Side-chain replacements in an antibody Fv against a staphylococcal helix-turn-helix protein

The target is a helix-turn-helix domain-containing protein from Staphylococcus.

Target sequence (residues written without a prefix): MIERHKKLIKLFLSNPYTYLSANEIAEYLNVSNRTVRNDIKILNDKFENTIIKSAKSKGYVLNNQ

Starting Fv (heavy chain H: and light chain L:, each numbered sequentially): VH: QVQLQQSGPDVVRPGVSVKISCKGSGYTFTDSYMHWVKQSHAKSLEWIGVIYVKDDDIKYNQKFKGKAAITVDKSSSTAYLELARLTSEDSAIYYCASGSTPSSMAYWGQGTSVTVSS VL: DIVLTQSPATLSVTPGDSVSLSCRASQTVGILFHWYQQKSHESPRLLIKYVFKLESGIPSRFSGSGSGTDFTLSINSVETEDFGMYFCQQRHGDLITFGAGTKLELK

Folding the sequences together gives this model.
Amino acid sequence: MIERHKKLIKLFLSNPYTYLSANEIAEYLNVSNRTVRNDIKILNDKFENTIIKSAKSKGYVLNNQ
Amino acid sequence: QVQLQQSGPDVVRPGVSVKISCKGSGYTFTDSYMHWVKQSHAKSLEWIGVIYVKDDDIKYNQKFKGKAAITVDKSSSTAYLELARLTSEDSAIYYCASGSTPSSMAYWGQGTSVTVSS
Amino acid sequence: DIVLTQSPATLSVTPGDSVSLSCRASQTVGILFHWYQQKSHESPRLLIKYVFKLESGIPSRFSGSGSGTDFTLSINSVETEDFGMYFCQQRHGDLITFGAGTKLELK
């Protein structure tokens, strides 16, 4: 698992129940919005589960279920 | 360069409404969040609410529901804050503030003073 | 609602001093935590975003640190243009709150 993906997981674990926008995540990680979306897809695929869920207009949040 | 230009000061009687404008320039208005912030006599800052301009998605601080109404005119790149049924407790400086994220406020207007007097 | 408590209320210093301003949250907050400066008769100015990231154009003598409930703004070697108010701010869910501020003033 690459270092950016570890940082992304830690970010969501430290912000449970709060939606983070793609722009917020991108600014925090110093990457593009496209990279954020791709990273989240890769992580969900790796865990064979939606560990980070999305909602239009709200962004992303840790899936606690 | 990003600029937020607010309407001039208002002196009004209790019980009336006031509408403050905030015109944005130098950035893509529709791809931004516009916040409104109240600064009272004690210099404290209170967040009133935010609109994501593209989607007209508005969130309010519960304390300001029924007091404040946030609107935008996309064609003129202008945000508005309407304050209803004013009392002396509404006397403050009101700021608009813009950012590309829902949490950080990178650009601020010059502020609009509202004074409610008998 | 998350209450942000800033201390001290007023900090009197001589230019060249190094100082730390405290902001404590009533419950754990994440990285959606920012610092603002407001000089007399001016609008607030974003200094630091996401706890420790300097906003463009902010001098490197400013830094931020902290996590959980305890956050610190540090100024290494205060300059005369640094006097003014400093506010912390956070977002949790849909709600944004500010601290009451710390006034940095000449001793």
């Amino acid at each position: 698992m690459i270092e950016r993906h570890k940082k992304l997981i830690k970010l969501f674990l430290s912000n449970p129940y709060t939606y983070l926008s793609a722009n917020e995540i991108a600014e925090y990680l110093n990457v593009s919005n496209r990279t954020v979306r791709n990273d989240i897809k890769i992580l969900n695929d790796k865990f064979e589960n939606t560990i980070i869920k999305s909602a239009k207009s709200k962004g992303y949040v840790l899936n606690n279920q | 360069q990003v600029q937020l230009q607010q309407s001039g000061p208002d002196v009004v009687r209790p019980g009336v409404s006031v509408k403050i404008s905030c015109k944005g320039s130098g950035y893509t208005f529709t791809d931004s969040y516009m916040h409104w912030v109240k600064q009272s006599h004690a210099k404290s800052l209170e967040w009133i609410g935010v609109i994501y301009v593209k989607d007209d998605d508005i969130k309010y601080n519960q304390k300001f529901k029924g007091k404040a109404a946030i609107t935008v005119d996309k064609s003129s790149s202008t945000a508005y804050l309407e304050l209803a049924r004013l009392t002396s407790e509404d006397s403050a400086i009101y700021y608009c503030a813009s950012g590309s994220t829902p949490s950080s406020m990178a650009y601020w207007g010059q502020g609009t003073s509202v004074t409610v007097s008998s | 609602d998350i209450v942000l408590t800033q201390s001290p209320a007023t900090l009197s210093v001589t230019p060249g001093d190094s100082v730390s301003l405290s902001c404590r949250a009533s419950q754990t907050v994440g990285i959606l935590f920012h610092w603002y400066q407001q000089k007399s008769h001016e609008s607030p100015r974003l200094l630091i975003k996401y706890v420790f990231k300097l906003e463009s154009g902010i001098p490197s003598r400013f830094s931020g640190s902290g996590s959980g409930t305890d956050f610190t703004l540090s100024i290494n070697s205060v300059e005369t243009e640094d006097f003014g108010m400093y506010f912390c701010q956070q977002r949790h869910g849909d709600l944004i709150t500010f601290g009451a501020g710390t006034k940095l003033e000449l001793k």

All structures and outcomes here are computed predictions, not laboratory measurements.

1. Problem: L:Phe52 in CDR-L2 grazes Tyr28, and the backbone of L:Gly93 in CDR-L3 hydrogen-bonds to Thr18. Say we engineer L:F52W + L:G93F into the binder. Gain, loss, or no real change in predicted binding? Solution: No real change. L:Trp52 rests against Tyr28, L:Phe93 meets Tyr17 while keeping the backbone bond, and L:Leu32 reaches Glu24. The added contact brings no evident benefit, so the starting design remains the parent, the best design so far.

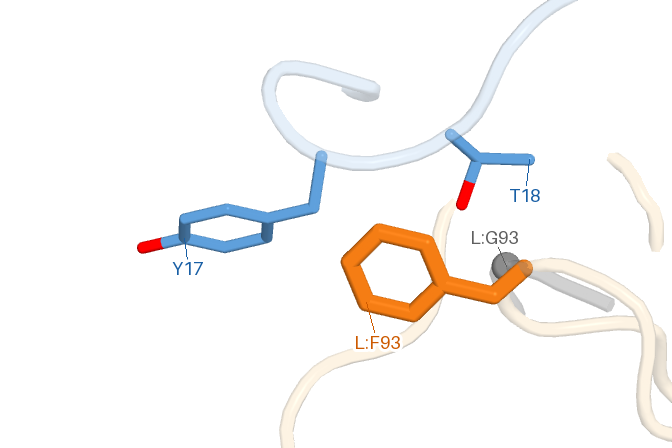
L:G93F beside Tyr17 and Thr18, with the old side chain in gray, the new one in orange and target residues in blue. Only one of the repeated predictions is pictured each time, with dashes for its possible hydrogen bonds; the discussion ignores those that don't recur across predictions.

2. Problem: H:Asp57 in CDR-H2 only brushes the target's Ser57. What verdict would you give H:D57N? Solution: Neutral; predicted binding is flat, and the parent stays. The asparagine makes no lasting contact, suggesting that the aspartate's charge contributes little.

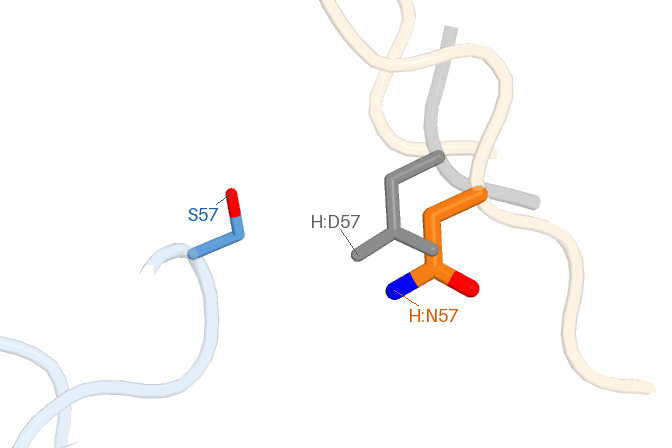
H:D57N near the target's Ser57.

3. Problem: H:Thr101 in CDR-H3 lies against Asn23 and Glu24. In your opinion, does H:T101V push predicted affinity up or down? Solution: Up, and this variant becomes the parent. Valine keeps both contacts, although L:Lys53 loses its bond to the Glu27 backbone. Swapping a hydroxyl for a methyl preserves the branched shape and probably makes the side chain easier to bury.

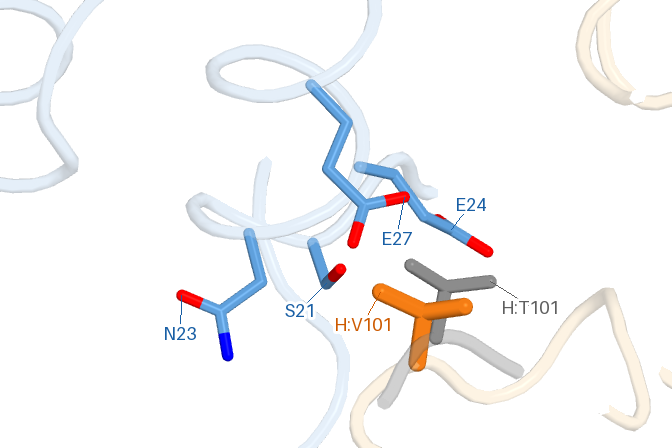
H:T101V with Ser21, Asn23, Glu24 and Glu27.

4. Problem: L:Tyr50 in CDR-L2 contacts Glu24, Glu27 and Tyr28 and hydrogen-bonds to Glu27. Does L:Y50R disrupt the modelled association? Solution: Yes, severely, and the parent stays. The model finds no reliable binding arrangement. Arginine might seem suited to two glutamates, but it probably cannot replace a rigid ring that spans three helical residues.

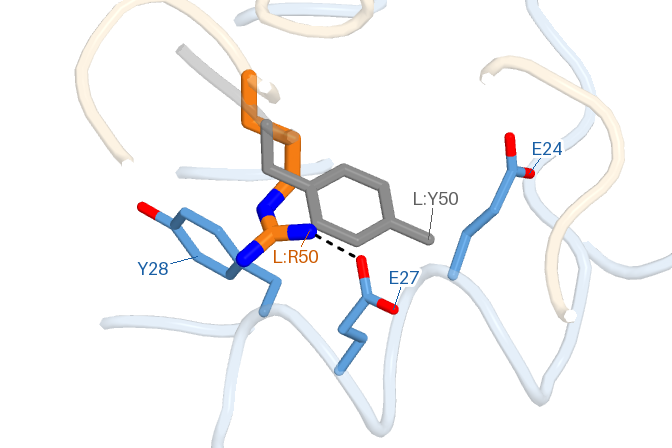
L:Y50R with Glu24, Glu27 and Tyr28.

5. Problem: H:Tyr33 in CDR-H1 has no stable contact with the target. Say we introduce H:Y33H. Gain, loss, or no real change? Solution: A large predicted loss; the parent is kept. Histidine makes no stable contact either. H:Asp55 gains a hydrogen bond to Ser57, H:Asp57 pairs with Lys58, and L:Lys53 shifts its backbone partner from Tyr28 to Glu27. These changes do not explain the loss; perhaps the tyrosine supports neighbouring loops.

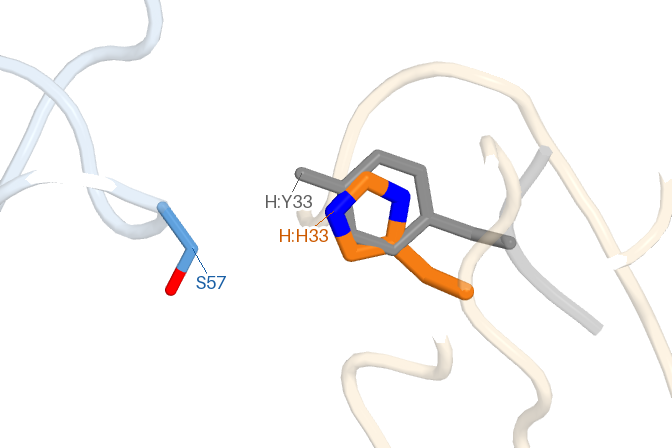
H:Y33H with the target's Ser57.

6. Problem: H:Val101 touches Asn23 and Glu24, while L:Lys53 in CDR-L2 leans on Tyr28 and bonds to its backbone. What is your verdict on H:V101S + L:K53R? Solution: Strongly unfavourable; predicted binding falls, and the parent stays. No trustworthy complex emerges, and this variant alone cannot apportion the damage between the two replacements.

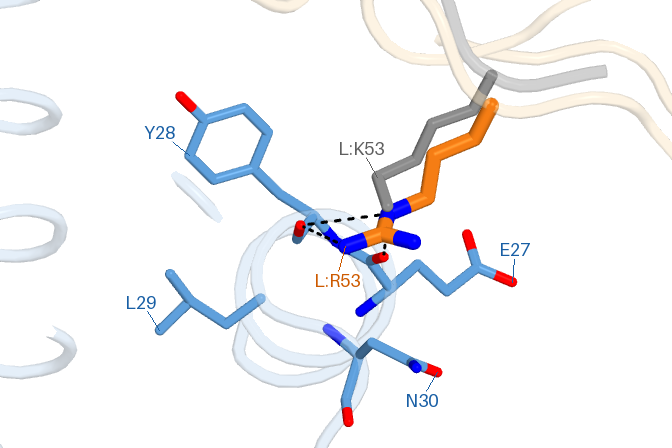
L:K53R with Glu27, Tyr28, Leu29 and Asn30.

7. Problem: H:Pro102 in CDR-H3 sits against Ser21 and Glu24. Would you expect H:P102R to move affinity up or down? Solution: Far down in the prediction, leaving the parent in place. The model cannot dock this variant with confidence. Proline is compact and restrains the backbone, and a long, flexible arginine probably sacrifices both advantages.

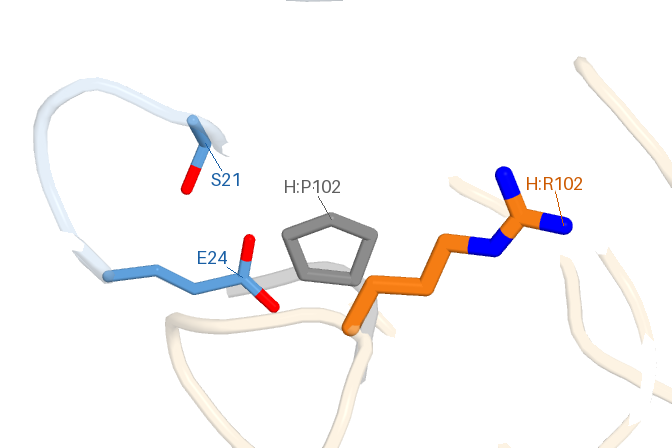
H:P102R with Ser21 and Glu24.

8. Problem: H:Val101 covers Asn23 and Glu24. Does H:V101S alone disrupt association? Solution: Yes, predicted association weakens, and the parent stays. Serine keeps Glu24 but loses Asn23, while L:Lys53 regains the Glu27 backbone. A small polar side chain apparently covers too little here. The drop is milder than in variant 6, hinting that L:K53R added harm there.

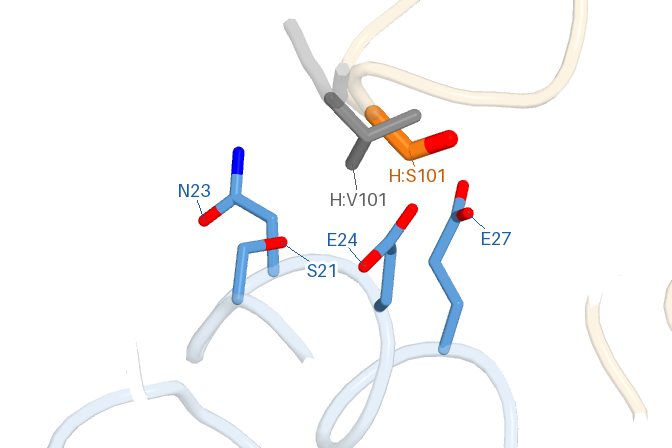
H:V101S with Ser21, Asn23, Glu24 and Glu27.

9. Problem: In CDR-L3, L:Gly93 bonds to Thr18 through its backbone, and L:Asp94 has no consistent target contact. Say we build L:G93K + L:D94E. Gain, loss, or no real change? Solution: A predicted gain, making this the new parent. The contacts hardly explain it: L:Lys93 holds no steady partner, L:Glu94 just reaches Lys58, and L:Arg91 loses its bonds to Glu24 and the Tyr19 backbone. The longer acid may approach Lys58 more easily, but neither replacement can be credited separately.

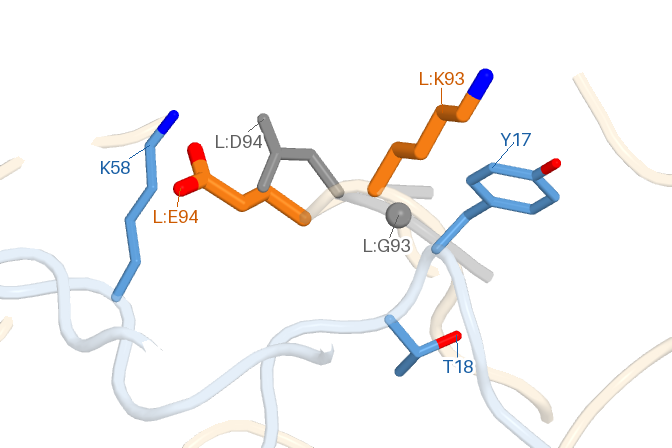
L:G93K + L:D94E with Tyr17, Thr18 and Lys58.

10. Problem: In this parent, H:Val101 still lies against Asn23 and Glu24. What verdict does H:V101S earn here? Solution: Very unfavourable; predicted binding drops sharply, and the parent is retained. Serine again touches only Glu24, H:Ser100 loses its backbone bond to Asn23, and H:Lys59 comes near the like-charged Lys58. L:Arg91 and L:Lys93 gain bonds to Tyr19 and Thr18, but these apparently cannot offset the loosened hold on Asn23.

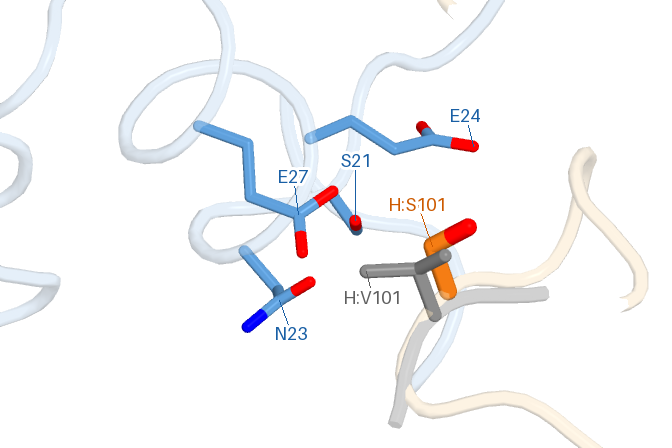
H:V101S with Ser21, Asn23, Glu24 and Glu27.

11. Problem: L:Ile31 in CDR-L1 nestles against Leu11 and Tyr28, and its backbone bonds to Asn15. Does L:I31L push predicted affinity up or down? Solution: Steeply down; the parent stays. Leucine keeps the same partners and L:Arg91 regains its salt bridge to Glu24, but L:Leu32 and L:Tyr50 lose their packing against Glu24. The different branching may subtly alter how the light chain sits.

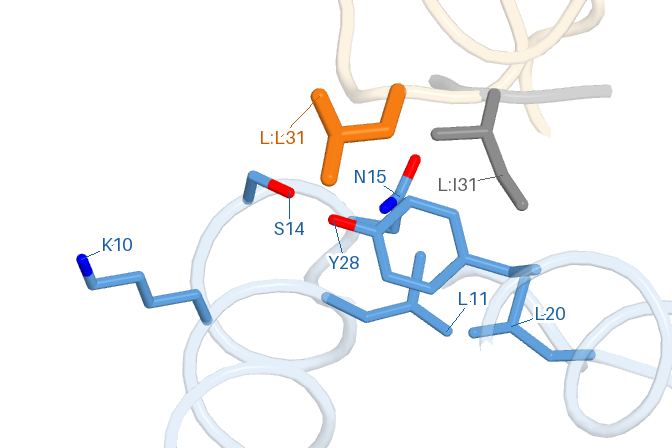
L:I31L with Lys10, Leu11, Ser14, Asn15, Leu20 and Tyr28.

12. Problem: L:Gly30 in CDR-L1 skims Asn15. Does L:G30N disrupt association? Solution: Yes, modelled association weakens, so the parent stays. Asparagine hydrogen-bonds to Ser14 and presses against Asn15, but the L:Ile31 backbone loses its bond to Asn15. Glycine probably allows the close approach that this bond needs.

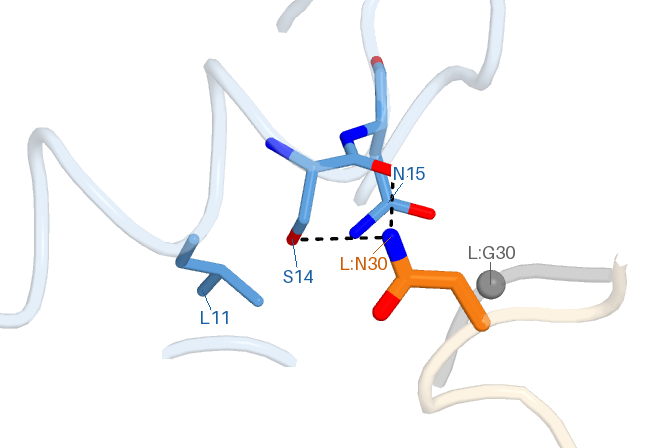
L:G30N with Leu11, Ser14 and Asn15.

13. Problem: L:Tyr50 still spans Glu24, Glu27 and Tyr28, with a hydrogen bond to Glu27. Say we put L:Y50R into the present parent. Gain, loss, or no real change? Solution: A large predicted loss, and the parent holds. As in variant 4, no credible binding arrangement appears, reinforcing the inference that opposite charge cannot substitute for the ring's fit.

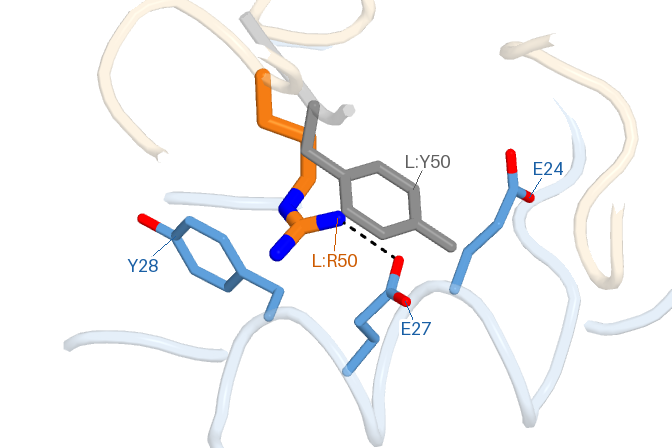
L:Y50R with Glu24, Glu27 and Tyr28.

14. Problem: L:Leu32 in CDR-L1 fits against Thr18, Leu20 and Glu24. What verdict would you give L:L32T? Solution: Unfavourable; predicted binding goes down, and the parent stays. Threonine only grazes Leu20 and Glu24, although L:Arg91 recovers its bond to the Tyr19 backbone. The shorter, more polar side chain probably leaves this space underfilled.

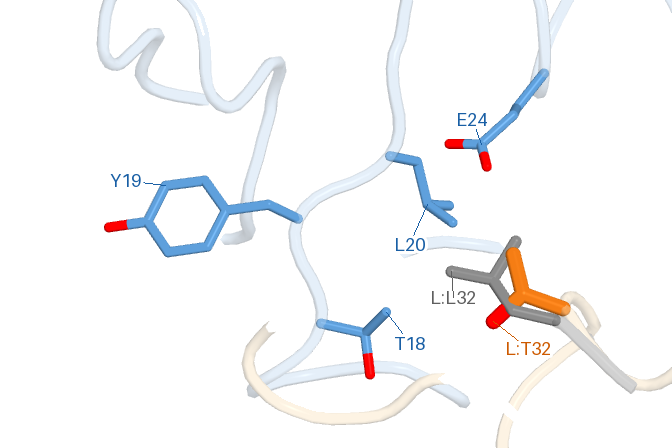
L:L32T with Thr18, Tyr19, Leu20 and Glu24.

15. Problem: H:Asp57 makes only glancing contact with the target's Ser57. In your view, does H:D57Y send predicted affinity up or down? Solution: Up, and the variant becomes the parent. Tyrosine lies against Ser57 and Lys58. H:Tyr52 and H:Asp55 also close onto Ser57, the latter with a hydrogen bond. Since asparagine made no real difference, the benefit probably comes from the ring's reach and surface more than from removing the charge.

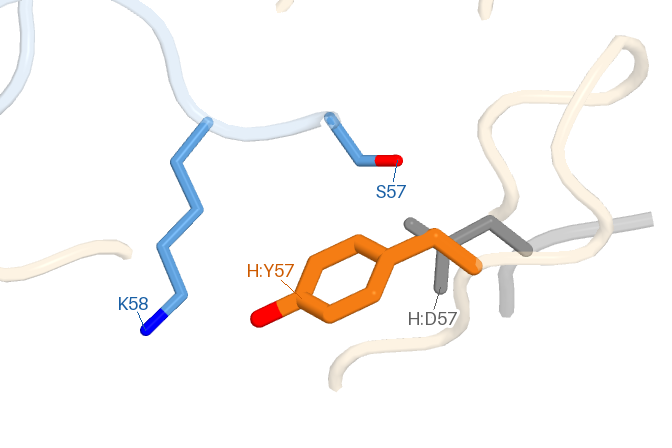
H:D57Y with the target's Ser57 and Lys58.

16. Problem: H:Tyr57 covers Ser57 and Lys58, and the backbone of H:Ser100 in CDR-H3 bonds to Asn23. Does H:Y57V + H:S100K disrupt association? Solution: Yes, predicted association declines; the parent is kept. Valine has no lasting contact, and lysine merely brushes Asn23. H:Asp55 loses its packing on Ser57, and L:Glu94 loses the packing and salt bridge it makes with Lys58 in the parent. Either replacement, or both, could be responsible.

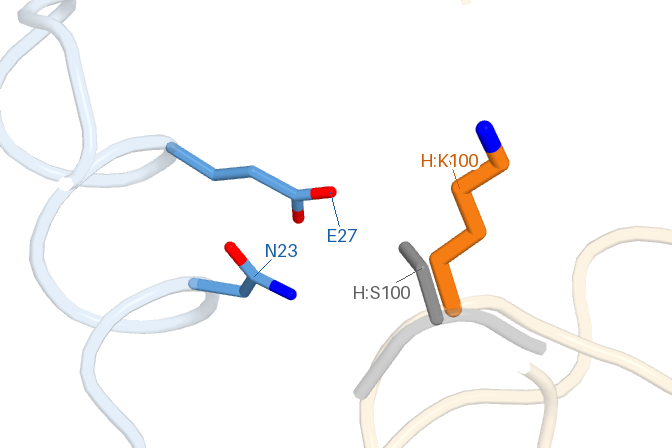
H:S100K with Asn23 and Glu27.

17. Problem: L:Ile31 still touches Leu11 and Tyr28, with its backbone bonded to Asn15. Say we make L:I31L in this parent. Gain, loss, or no real change? Solution: A predicted loss, smaller than in variant 11, and the parent stays. The contacts are unchanged and offer no explanation. Two losses nonetheless suggest that isoleucine's shape matters beyond its hydrophobicity.

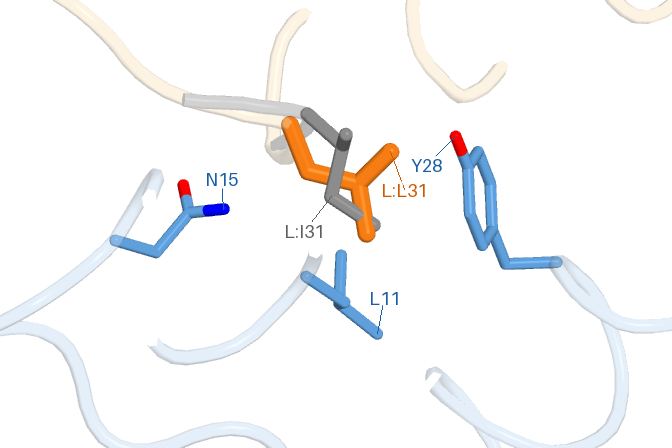
L:I31L with Leu11, Asn15 and Tyr28.

18. Problem: H:Pro102 rests on Ser21 and Glu24. What is your verdict on H:P102Q? Solution: Strongly unfavourable; predicted binding falls far, and the parent stays. Glutamine scarcely reaches Glu24. L:Leu32 loses its packing on Glu24 and L:Glu94 its packing on Lys58, though L:Arg91 gains a salt bridge to Glu24. With both arginine and glutamine faring badly, proline's compact rigidity seems the likely requirement.

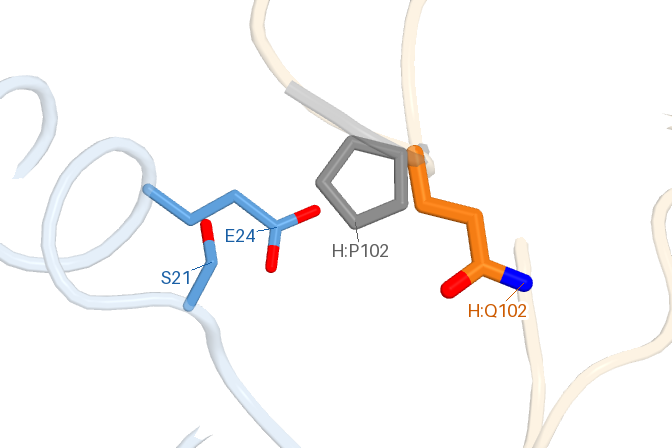
H:P102Q with Ser21 and Glu24.

The best design overall is variant 15, which carries H:D57Y + H:T101V + L:G93K + L:D94E. It is predicted to bind far better than the starting Fv, and its interface is modelled with confidence.

Final sequence: VH: QVQLQQSGPDVVRPGVSVKISCKGSGYTFTDSYMHWVKQSHAKSLEWIGVIYVKDDYIKYNQKFKGKAAITVDKSSSTAYLELARLTSEDSAIYYCASGSVPSSMAYWGQGTSVTVSS VL: DIVLTQSPATLSVTPGDSVSLSCRASQTVGILFHWYQQKSHESPRLLIKYVFKLESGIPSRFSGSGSGTDFTLSINSVETEDFGMYFCQQRHKELITFGAGTKLELK

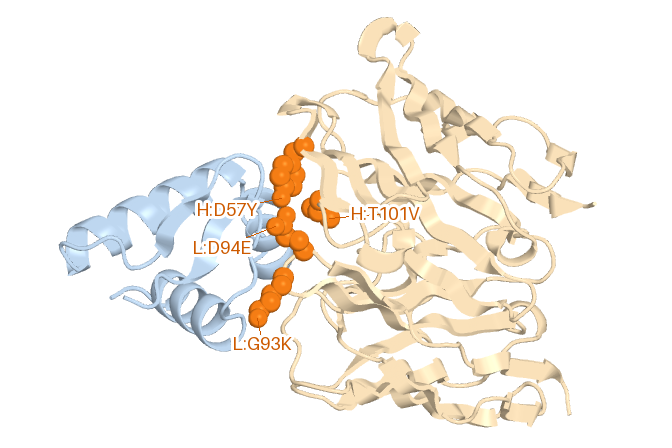
The final complex, with the target in pale blue, the binder in pale orange and side chains that differ from the start as orange spheres.

The predictions favour close-fitting side chains over the target's helical Asn23, Glu24, Glu27 and Tyr28. They prefer valine at H:101, proline at H:102 and tyrosine at L:50. Around these, H:Ser100 bonds to Asn23, H:Ser103 to Glu24 and L:Lys53 to the Glu27 and Tyr28 backbones, while L:Lys49 forms a salt bridge with Glu27.

Near Leu11, Asn15 and Leu20, they favour glycine at L:30, isoleucine at L:31 and leucine at L:32. CDR-L3 adds hydrogen bonds to Thr18 and Tyr19. At Ser57 and Lys58, they favour tyrosine at H:57, supported by H:Tyr52 and H:Asp55. L:Glu94 pairs with Lys58 in the final model, though its benefit is seen only together with L:Lys93.

The predictions argue against placing arginine at L:50 or H:102 just because glutamates lie opposite, shrinking H:Val101 or L:Leu32 to small polar residues, and enlarging L:Gly30. They also warn against assuming that a similar residue is a safe replacement, whether at a contact such as L:Ile31 or at a position with no steady contact such as H:Tyr33.